The target is the RNA-binding protein KhpA from Lentisphaerota: MIKSFFKFLTGKSGASRGVQGSSKSTGSTGSLKDLENFVDYVVRALVDYPDSVRVSSDLEKDIKVIKIDCKKEDIGKIVGKRGKTIMAIRSLVSGAAGRLREKVSVEVVD

The starting binder is an antibody Fv: VH: EVQLQQSGAELVRPGALVKLSCKASGFFYNYESIHWVKQRPEQGLELIGWINLFYGEIIYDPKFQDKASITADTSSNTAYLQLSSLTSEDTAVYYCARGDTILGMYWGQGTTLTVSS VL: DIKMTQSPSSMSASLGESVTITCKASRDVGLRVSWYQQKPWKSPKTLIYYSSFLGDGVPSRFSGSGSGQDYSLTISSLESDDTATYYCLQSYKKSVTFGSGTKLELK

In silico complex, binder last:
Amino acid sequence: MIKSFFKFLTGKSGASRGVQGSSKSTGSTGSLKDLENFVDYVVRALVDYPDSVRVSSDLEKDIKVIKIDCKKEDIGKIVGKRGKTIMAIRSLVSGAAGRLREKVSVEVVD
Amino acid sequence: EVQLQQSGAELVRPGALVKLSCKASGFFYNYESIHWVKQRPEQGLELIGWINLFYGEIIYDPKFQDKASITADTSSNTAYLQLSSLTSEDTAVYYCARGDTILGMYWGQGTTLTVSS
Amino acid sequence: DIKMTQSPSSMSASLGESVTITCKASRDVGLRVSWYQQKPWKSPKTLIYYSSFLGDGVPSRFSGSGSGQDYSLTISSLESDDTATYYCLQSYKKSVTFGSGTKLELK
């Protein structure tokens, strides 16, 4: 799952041939799951208690909301100094979602 | 850098209508909102309502639903608060604040509205 | 709608002391509580967001805690500059509610 998303992010950079040709196999549903898995991978790499990380998503109106649930003491690792880490995660997800013509946001719950 | 710039003080008569502005700088994320907050002299903070600039969703506190109208001009990143049928109870400082579901609010400088006969 | 019950409404304390201000929500608000300091004639300033994170430039003698319905702001080693009114705010989902405020004065 994470490997698939990583290939998605890098598929345009230098070896992007076939990206348009494979749009049928991973549709918007598969690619949105890849965004969820990307957030899960990054968050688990940032925190002290990765096994407590739970990433899920809901559809709200016409936007997918990716929700991060983790130990309270790890929230600071995800937010980062002055919020810069969570802003970076949100920007990357928004950029990738825009290529799919989808609206996706990232929230930290509880 | 200045995050929010509010319009200048207003002195108006009872029964009038006023439109206050709040210009935001920088990039707006889809999870951010502009909130309008009322503070009467020597009183606490009261939410009037908020607007999500990305989706255009507007939520009013029920207390203000017949008093306030919130709009925005996305081309200028400006939110507006219109207050109607003004009375002395509307004399207050009006703040706008840029809110995020996690990171809290960043406040404008406030606009003083005085309703005087 | 979600109510925020803030207490006390006012308090006096001496320099160097520690004080605690509380807010109780009428329901679980998922740590979506922030704290603001307002000095006379000034806009509110963010002290704490998401229950316990310090705002930009806020001294570490300010701290926030709580979960569920019960939240608090603690100011340790009080300084004269801490004379202000303090407000909690809940922002759970589409609801936003301020507490009534706590005036803090130094003796």
């Amino acid at each position: 799952m994470i490997k698939s998303f990583f290939k998605f992010l890098t598929g345009k950079s230098g070896a992007s041939r076939g990206v348009q040709g494979s749009s049928k196999s991973t549709g918007s549903t598969g690619s949105l799951k890849d965004l969820e898995n990307f957030v899960d991978y990054v968050v688990r790499a940032l925190v002290d208690y990765p096994d407590s990380v739970r990433v899920s998503s809901d559809l709200e109106k016409d936007i997918k909301v990716i929700k991060i649930d983790c130990k309270k003491e790890d929230i600071g690792k995800i937010v980062g100094k002055r919020g810069k880490t969570i802003m970076a995660i949100r920007s990357l997800v928004s950029g990738a979602a825009g290529r799919l013509r989808e609206k996706v946001s990232v929230e930290v719950v509880d | 850098e200045v995050q929010l710039q509010q319009s200048g003080a207003e002195l108006v008569r009872p029964g009038a209508l006023v439109k206050l502005s709040c210009k935001a700088s920088g990039f707006f994320y889809n999870y951010e909102s502009i909130h309008w907050v009322k503070q009467r002299p020597e009183q606490g903070l009261e939410l009037i309502g908020w607007i999500n600039l990305f989706y255009g969703e507007i939520i009013y506190d029920p207390k203000f639903q017949d008093k306030a109208s919130i709009t925005a001009d996305t081309s200028s990143n400006t939110a507006y608060l219109q207050l109607s049928s003004l009375t002395s109870e509307d004399t207050a400082v009006y703040y706008c604040a840029r809110g995020d579901t996690i990171l809290g609010m960043y406040w404008g400088q406030g606009t003083t509205l005085t309703v005087s006969s | 709608d979600i109510k925020m019950t803030q207490s006390p409404s006012s308090m006096s304390a001496s320099l160097g002391e520690s004080v605690t201000i509380t807010c109780k929500a009428s329901r679980d608000v998922g740590l979506r509580v922030s704290w603001y300091q307002q000095k006379p004639w000034k806009s509110p300033k963010t002290l704490i967001y998401y229950s316990s994170f310090l705002g930009d430039g806020v001294p570490s003698r300010f701290s926030g805690s709580g979960s569920g319905q019960d939240y608090s702001l603690t100011i340790s080693s009080l300084e004269s500059d801490d004379t202000a009114t303090y407000y909690c705010l809940q922002s759970y989902k589409k609801s936003v509610t301020f507490g009534s405020g706590t005036k803090l004065e130094l003796k």

H: and L: mark the binder's heavy and light chains, numbered sequentially rather than by an antibody scheme; target residues have no prefix. Every structure and outcome here is computed, not measured.

The site spans helices, strands and loops, mixing hydrophobic and charged side chains. Initially, H:Tyr31 rests against Arg90, which forms a salt bridge with H:Asp100. H:Ile102 touches Val108, whose backbone hydrogen-bonds to L:Arg32. L:Leu31 meets Asp110, while L:Tyr50 and L:Phe53 cover Ile75.

## Mutant 1

Would the binder hold on more firmly with lysine in place of H:Tyr31 and alanine in place of L:Tyr50?

Prediction: No, less firmly. The rings that lie against Arg90 and Ile75 are both gone. No reliable pose emerges, so the new contacts are unknown.

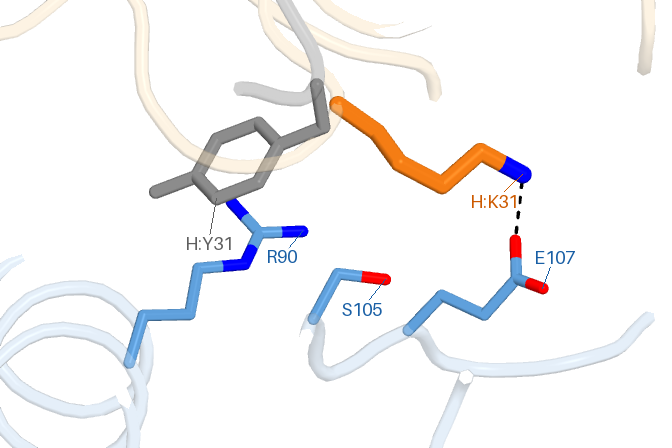
Lysine (orange) in place of H:Tyr31 (gray), with the target's Arg90, Ser105 and Glu107 (blue). These views use one predicted model apiece and draw its polar contacts as dashes; the description keeps to bonds found in a majority of the models.

## Mutant 2

Does affinity rise or fall with threonine in place of H:Asn30 and valine in place of H:Ile102?

Prediction: Neither; it stays about level. Threonine hydrogen-bonds to Ser105 and Glu107, where asparagine only grazes Ser105, and valine trades Val108 for Val79. The extra bonds bring no net benefit, and the parent stays.

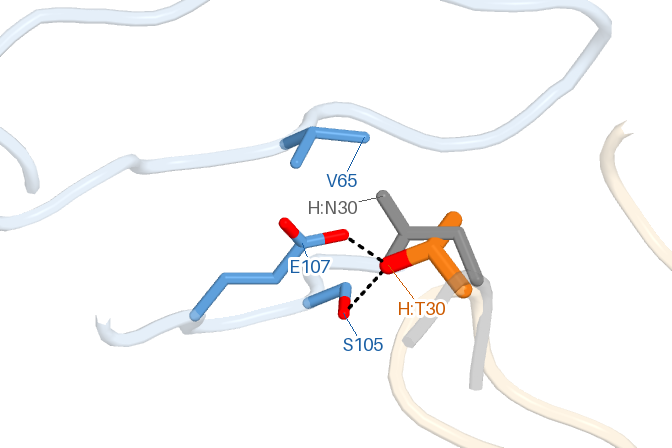
Threonine in place of H:Asn30 near Ser105 and Glu107, with the parent overlaid on the new pose.

## Mutant 3

Does lysine in place of H:Tyr55 leave binding unchanged?

Prediction: No, binding goes up. The CDR-H2 tyrosine hardly reaches Lys103, whereas lysine, in a shifted pose, lies against Ile63 and forms a salt bridge with Glu107. Its hydrocarbon stem and positive tip seem to suit this mixed patch. This mutant becomes the parent.

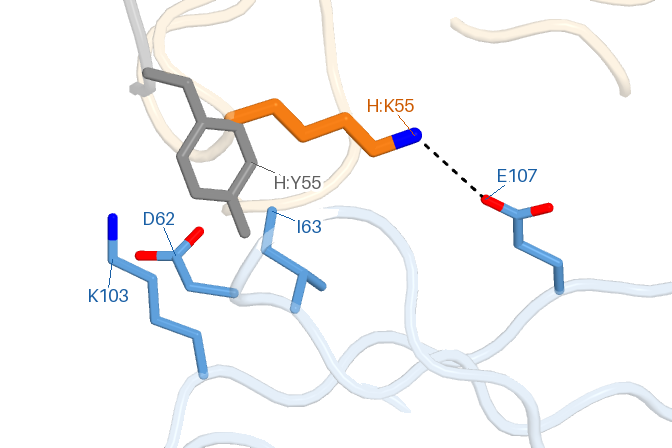
Lysine in place of H:Tyr55, with Ile63, Lys103 and Glu107.

## Mutant 4

Would histidine in place of H:Tyr31, plus phenylalanine in place of L:Tyr49, be a gain or a loss for binding?

Prediction: A gain, and both carry forward. Histidine keeps packing and hydrogen bonding at Arg90. The framework phenylalanine settles against Val79, Arg82 and Gly83, which tyrosine only skims. As the pose shifts, H:Lys55 pairs with Glu60 and L:Asp56 loses Arg82. Neither change can claim sole credit.

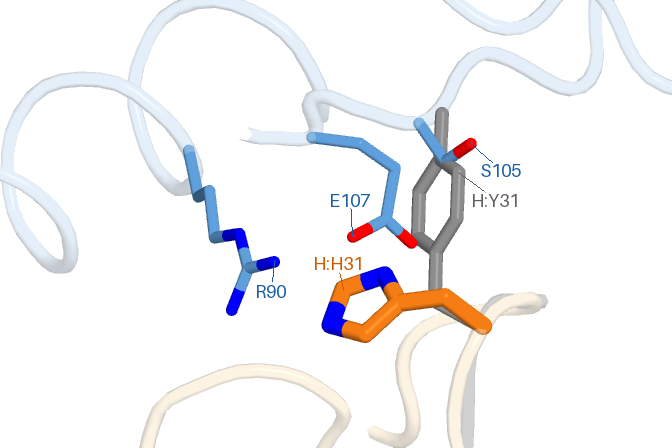
Histidine in place of H:Tyr31 near Arg90, with the parent overlaid on the new pose.

## Mutant 5

Would the grip be firmer with tyrosine in place of L:Leu54 and glycine in place of L:Tyr92?

Prediction: No, looser. Tyrosine gives up most of leucine's packing against Arg82, which also loses its hydrogen bonds to the L:Gly55 and L:Val58 backbones. That may matter more than glycine's loss of a faint Asp110 contact.

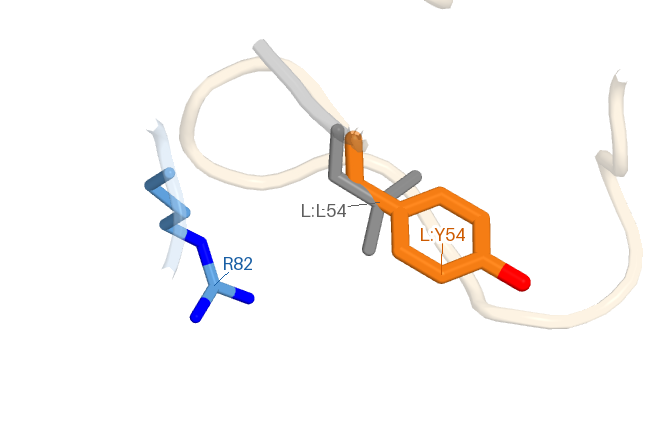
Tyrosine in place of L:Leu54, with Arg82.

## Mutant 6

Is affinity gained or lost with proline in place of H:Leu53, tyrosine in place of H:Phe54, serine in place of H:Thr101 and lysine in place of L:Arg32?

Prediction: Gained, and all four are kept. In a shifted pose, tyrosine lies against Ile63 and Lys103, where phenylalanine only brushes Ile63. Lysine exchanges arginine's bond to the Val108 backbone for a salt bridge with Asp110. Serine drops threonine's bonds to Arg90 and Glu107, and H:53 has no lasting contact either way. Better packing and charge pairing plausibly outweigh the lost bonds.

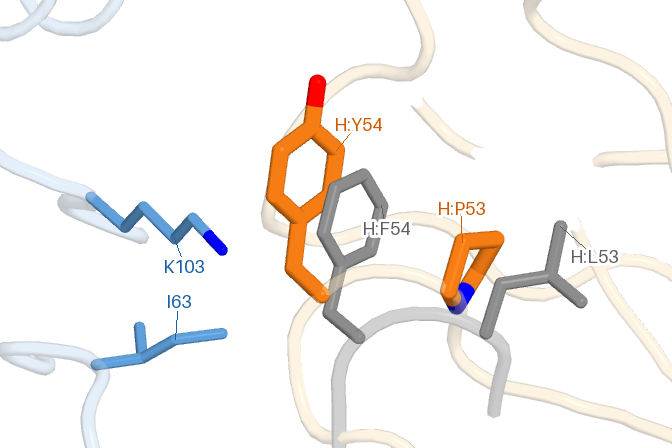
Tyrosine in place of H:Phe54 and proline in place of H:Leu53, with Ile63 and Lys103.

## Mutant 7

Is binding unchanged with tryptophan in place of H:Tyr106 and leucine in place of L:Phe49?

Prediction: No, it drops sharply. Leucine loses Val79 and scarcely reaches Arg82 and Gly83, suggesting that this surface needs a flat ring. Tryptophan loses a marginal Met87 contact, and the bond from L:Tyr50 to Asp110 disappears.

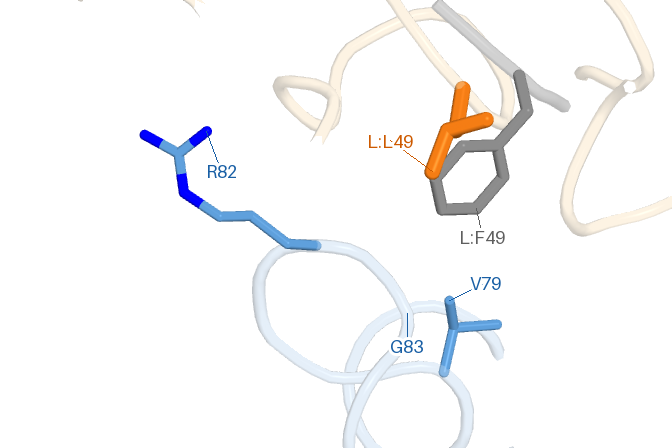
Leucine in place of L:Phe49, with Val79, Arg82 and Gly83.

## Mutant 8

Would isoleucine in place of H:Leu103 be a gain or a loss?

Prediction: A large loss. This CDR-H3 leucine nestles against the helix at Ile86 and Met87, while isoleucine only grazes Ile86 and Arg90. L:Tyr50 again loses its Asp110 bond. The two side chains are isomers, so shape is the likely cause: isoleucine branches closer to the backbone.

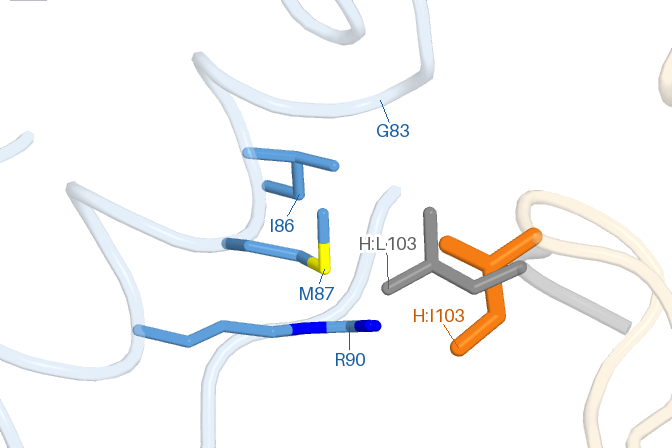
Isoleucine in place of H:Leu103, with Ile86, Met87 and Arg90.

## Mutant 9

Would phenylalanine in place of H:Tyr29 and leucine in place of L:Phe53 tighten the hold?

Prediction: No, it weakens. Leucine still covers Gly76 and Val79, and neither ring at H:29 makes steady contact. The cost may be indirect, since H:Asn30 loses packing against Val104 and Ser105, and L:Tyr50 its Asp110 bond.

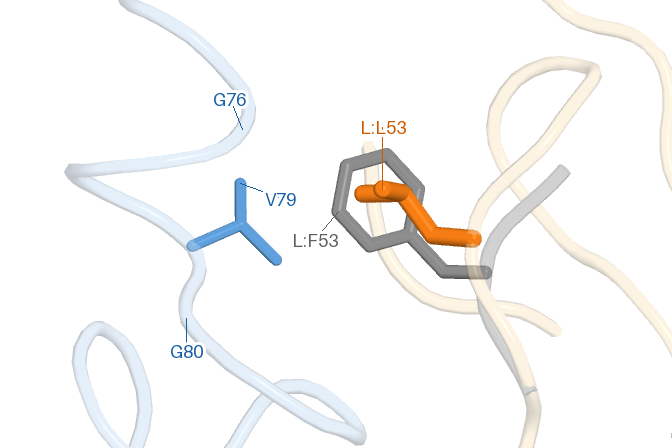
Leucine in place of L:Phe53, with Gly76, Val79 and Gly80.

## Mutant 10

Does affinity rise or fall with asparagine in place of H:Leu103 and alanine in place of L:Tyr50?

Prediction: It falls steeply. There is no trustworthy pose to inspect. A polar amide probably replaces leucine poorly against Ile86 and Met87, and alanine has neither the ring for Ile75 nor the hydroxyl for Asp110.

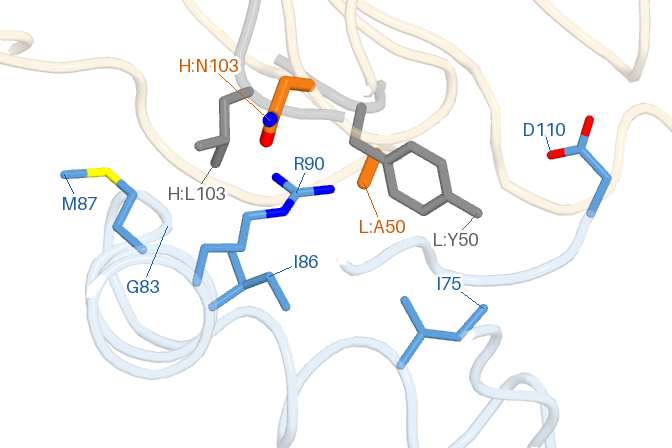
Asparagine in place of H:Leu103 and alanine in place of L:Tyr50, with Ile75, Ile86, Met87 and Asp110.

## Mutant 11

Do lysine in place of H:Tyr54 and isoleucine in place of H:Leu103 leave binding as it is?

Prediction: No, it falls a long way. Lysine loses Lys103 and most contact with Ile63, while isoleucine again sits loosely on the helix. Isoleucine is costly even alone, so lysine's share is uncertain.

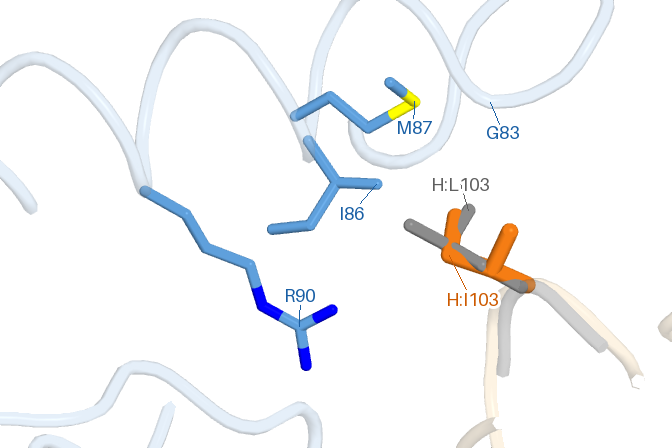
Isoleucine in place of H:Leu103, with Ile86, Met87 and Arg90.

## Mutant 12

Is phenylalanine in place of H:Tyr29, with leucine in place of L:Tyr92, a gain or a loss?

Prediction: A gain, giving a new parent. Unlike tyrosine, the CDR-H1 phenylalanine rests on Ser91 and Ser94, while L:92 stays out of contact. H:Tyr54 adds a backbone-to-backbone hydrogen bond with Asp62. The same phenylalanine finds no steady contact in mutant 9, so its company appears to matter.

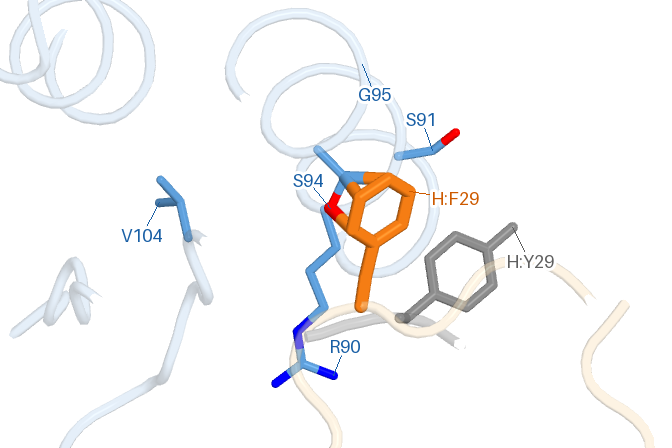
Phenylalanine in place of H:Tyr29, with Ser91 and Ser94.

## Mutant 13

Would the binder hold more firmly with tyrosine in place of L:Phe49 and lysine in place of L:Leu54?

Prediction: No, far less firmly. Tyrosine adds hydrogen bonds to the Arg82 and Gly83 backbones, but lysine largely loses leucine's packing against Arg82. The pose moves, and the bonds from L:Gly55 to Arg82 and H:Tyr54 to Asp62 break, apparently a poor exchange.

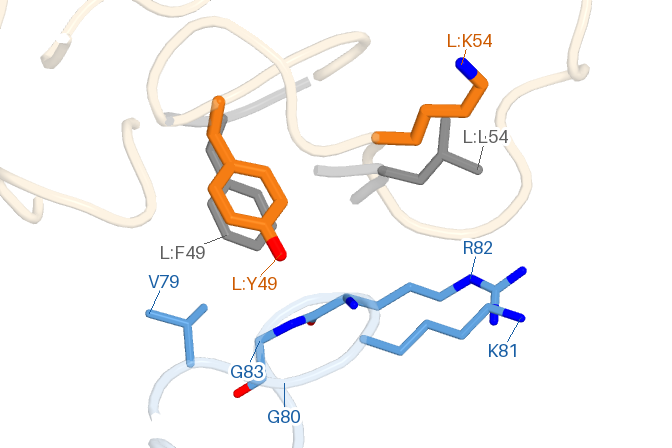
Tyrosine in place of L:Phe49 and lysine in place of L:Leu54, with Val79, Arg82 and Gly83.

## Mutant 14

Is affinity gained or lost with tyrosine in place of both H:Phe29 and L:Phe49?

Prediction: Lost, by a wide margin. H:29 moves from Ser91 and Ser94 to Met87, and L:49 merely skims Val79 and Gly80. In the altered pose, H:Tyr54 leaves Asp62, Ile63 and Lys103. The added hydroxyls may be hard to accommodate in the parent's arrangement.

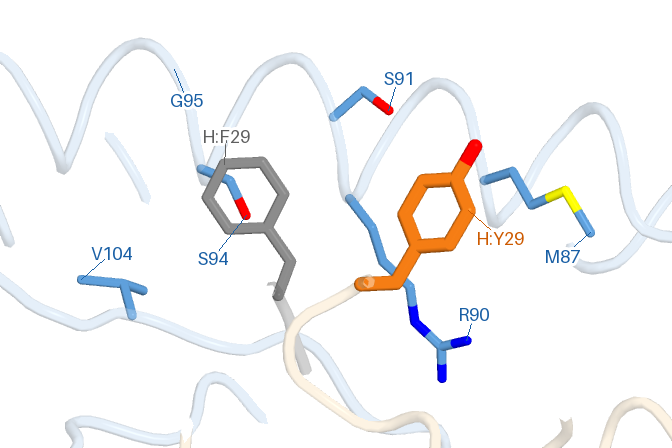
Tyrosine in place of H:Phe29, with Met87, Ser91 and Ser94.

## Mutant 15

Is binding unchanged with phenylalanine in place of H:Tyr54 and tryptophan in place of L:Phe49?

Prediction: No, it is much weaker. Tryptophan keeps Val79 but loses Arg82 and Gly83. The binder shifts, H:54 leaves Asp62, Ile63 and Lys103 for Val104 and Ser105, and H:Lys55 parts from Glu60.

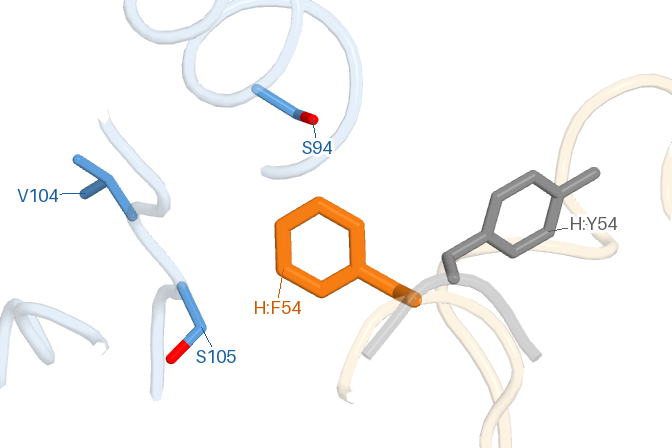
Phenylalanine in place of H:Tyr54 near Val104 and Ser105, with the parent overlaid on the new pose.

## Mutant 16

Would leucine in place of H:Tyr54, with tryptophan in place of L:Phe49, be a gain or a loss?

Prediction: A large loss. Leucine retains Ile63 and Lys103 but not the Asp62 bond. Tryptophan slides toward Ile75 and Gly76, and L:Leu54 loses Arg82. Both mutants with L:Trp49 shift the pose, suggesting that it is too bulky.

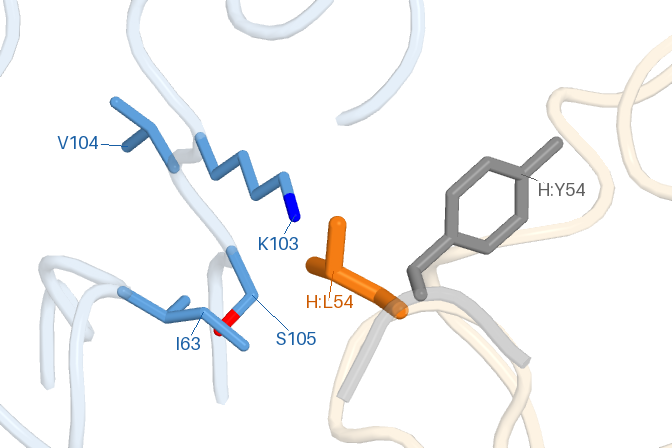
Leucine in place of H:Tyr54 near Ile63 and Lys103, with the parent overlaid on the new pose.

## Mutant 17

Would phenylalanine in place of H:Met105 and histidine in place of L:Ser91 give a firmer hold?

Prediction: Yes, and both carry forward. Neither position steadily touches the target, before or after. H:His31 gains a hydrogen bond to the Val104 backbone and L:Phe49 loses Gly83, but the contacts do not clearly explain the improvement.

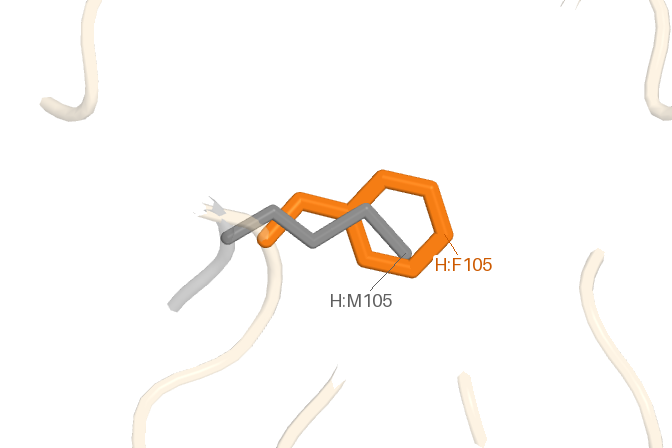
Phenylalanine in place of H:Met105, with no target residue near enough to draw.

## Mutant 18

Does affinity rise or fall with tyrosine in place of H:His31 and phenylalanine in place of H:Tyr54?

Prediction: Neither appreciably, so the parent stays. Tyrosine keeps Ile63 and swaps histidine's hydrogen bond for packing against Lys103 and Val104. Phenylalanine loses Lys103 but keeps Ile63 and the Asp62 bond, so the H:54 hydroxyl looks dispensable here.

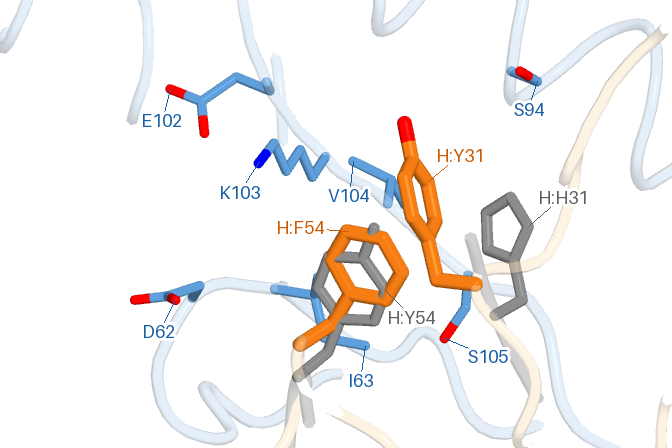
Phenylalanine in place of H:Tyr54 and tyrosine in place of H:His31, with Asp62, Ile63, Lys103 and Val104.

## What KhpA wants from a binder

The best design is mutant 17, predicted to bind far better than the start, with a confidently modelled interface: VH: EVQLQQSGAELVRPGALVKLSCKASGFFFNHESIHWVKQRPEQGLELIGWINPYKGEIIYDPKFQDKASITADTSSNTAYLQLSSLTSEDTAVYYCARGDSILGFYWGQGTTLTVSS VL: DIKMTQSPSSMSASLGESVTITCKASRDVGLKVSWYQQKPWKSPKTLIFYSSFLGDGVPSRFSGSGSGQDYSLTISSLESDDTATYYCLQHLKKSVTFGSGTKLELK

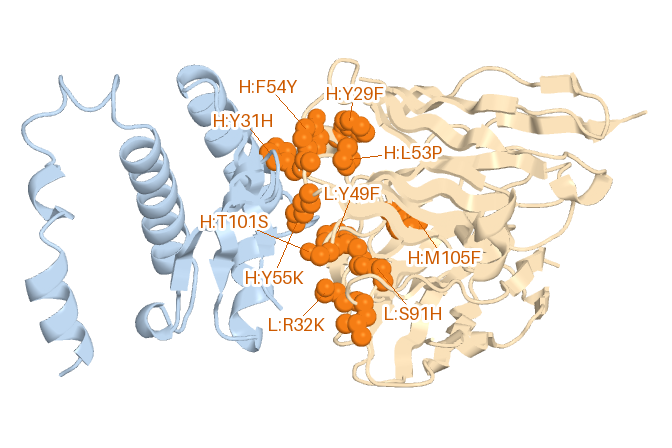
The final complex, with the target pale blue, the binder pale orange and side chains that differ from the start as orange spheres.

The predictions favor complementary charges across the site: H:Glu32 and H:Asp100 for Arg90, L:Lys32 for Asp110, L:Asp56 for Lys84, and H:Lys55 for Glu60 and Glu107. That last lysine is the only improvement traced to a single change.

From Ile75 to Arg82, they favor closely fitted rings and hydrophobic side chains: L:Phe49, L:Tyr50, L:Phe53 and L:Leu54, with the nearby backbone bonding to Arg82 and H:Ile102 spanning Val79 and Val108. Rings at H:31 and H:54 suit the surface around Ile63, with some latitude in which ring, while H:Phe27 and H:Phe28 cover Ser91 and Met87.

The clearest change to avoid is isoleucine in place of H:Leu103, even though that leucine is not among the final model's main contacts. Every mutant that replaces L:Phe49, L:Tyr50, L:Phe53 or L:Leu54 is also predicted to bind worse, though each carries a second change. Overall, the predictions favor preserving this packing over adding hydrogen bonds at its expense.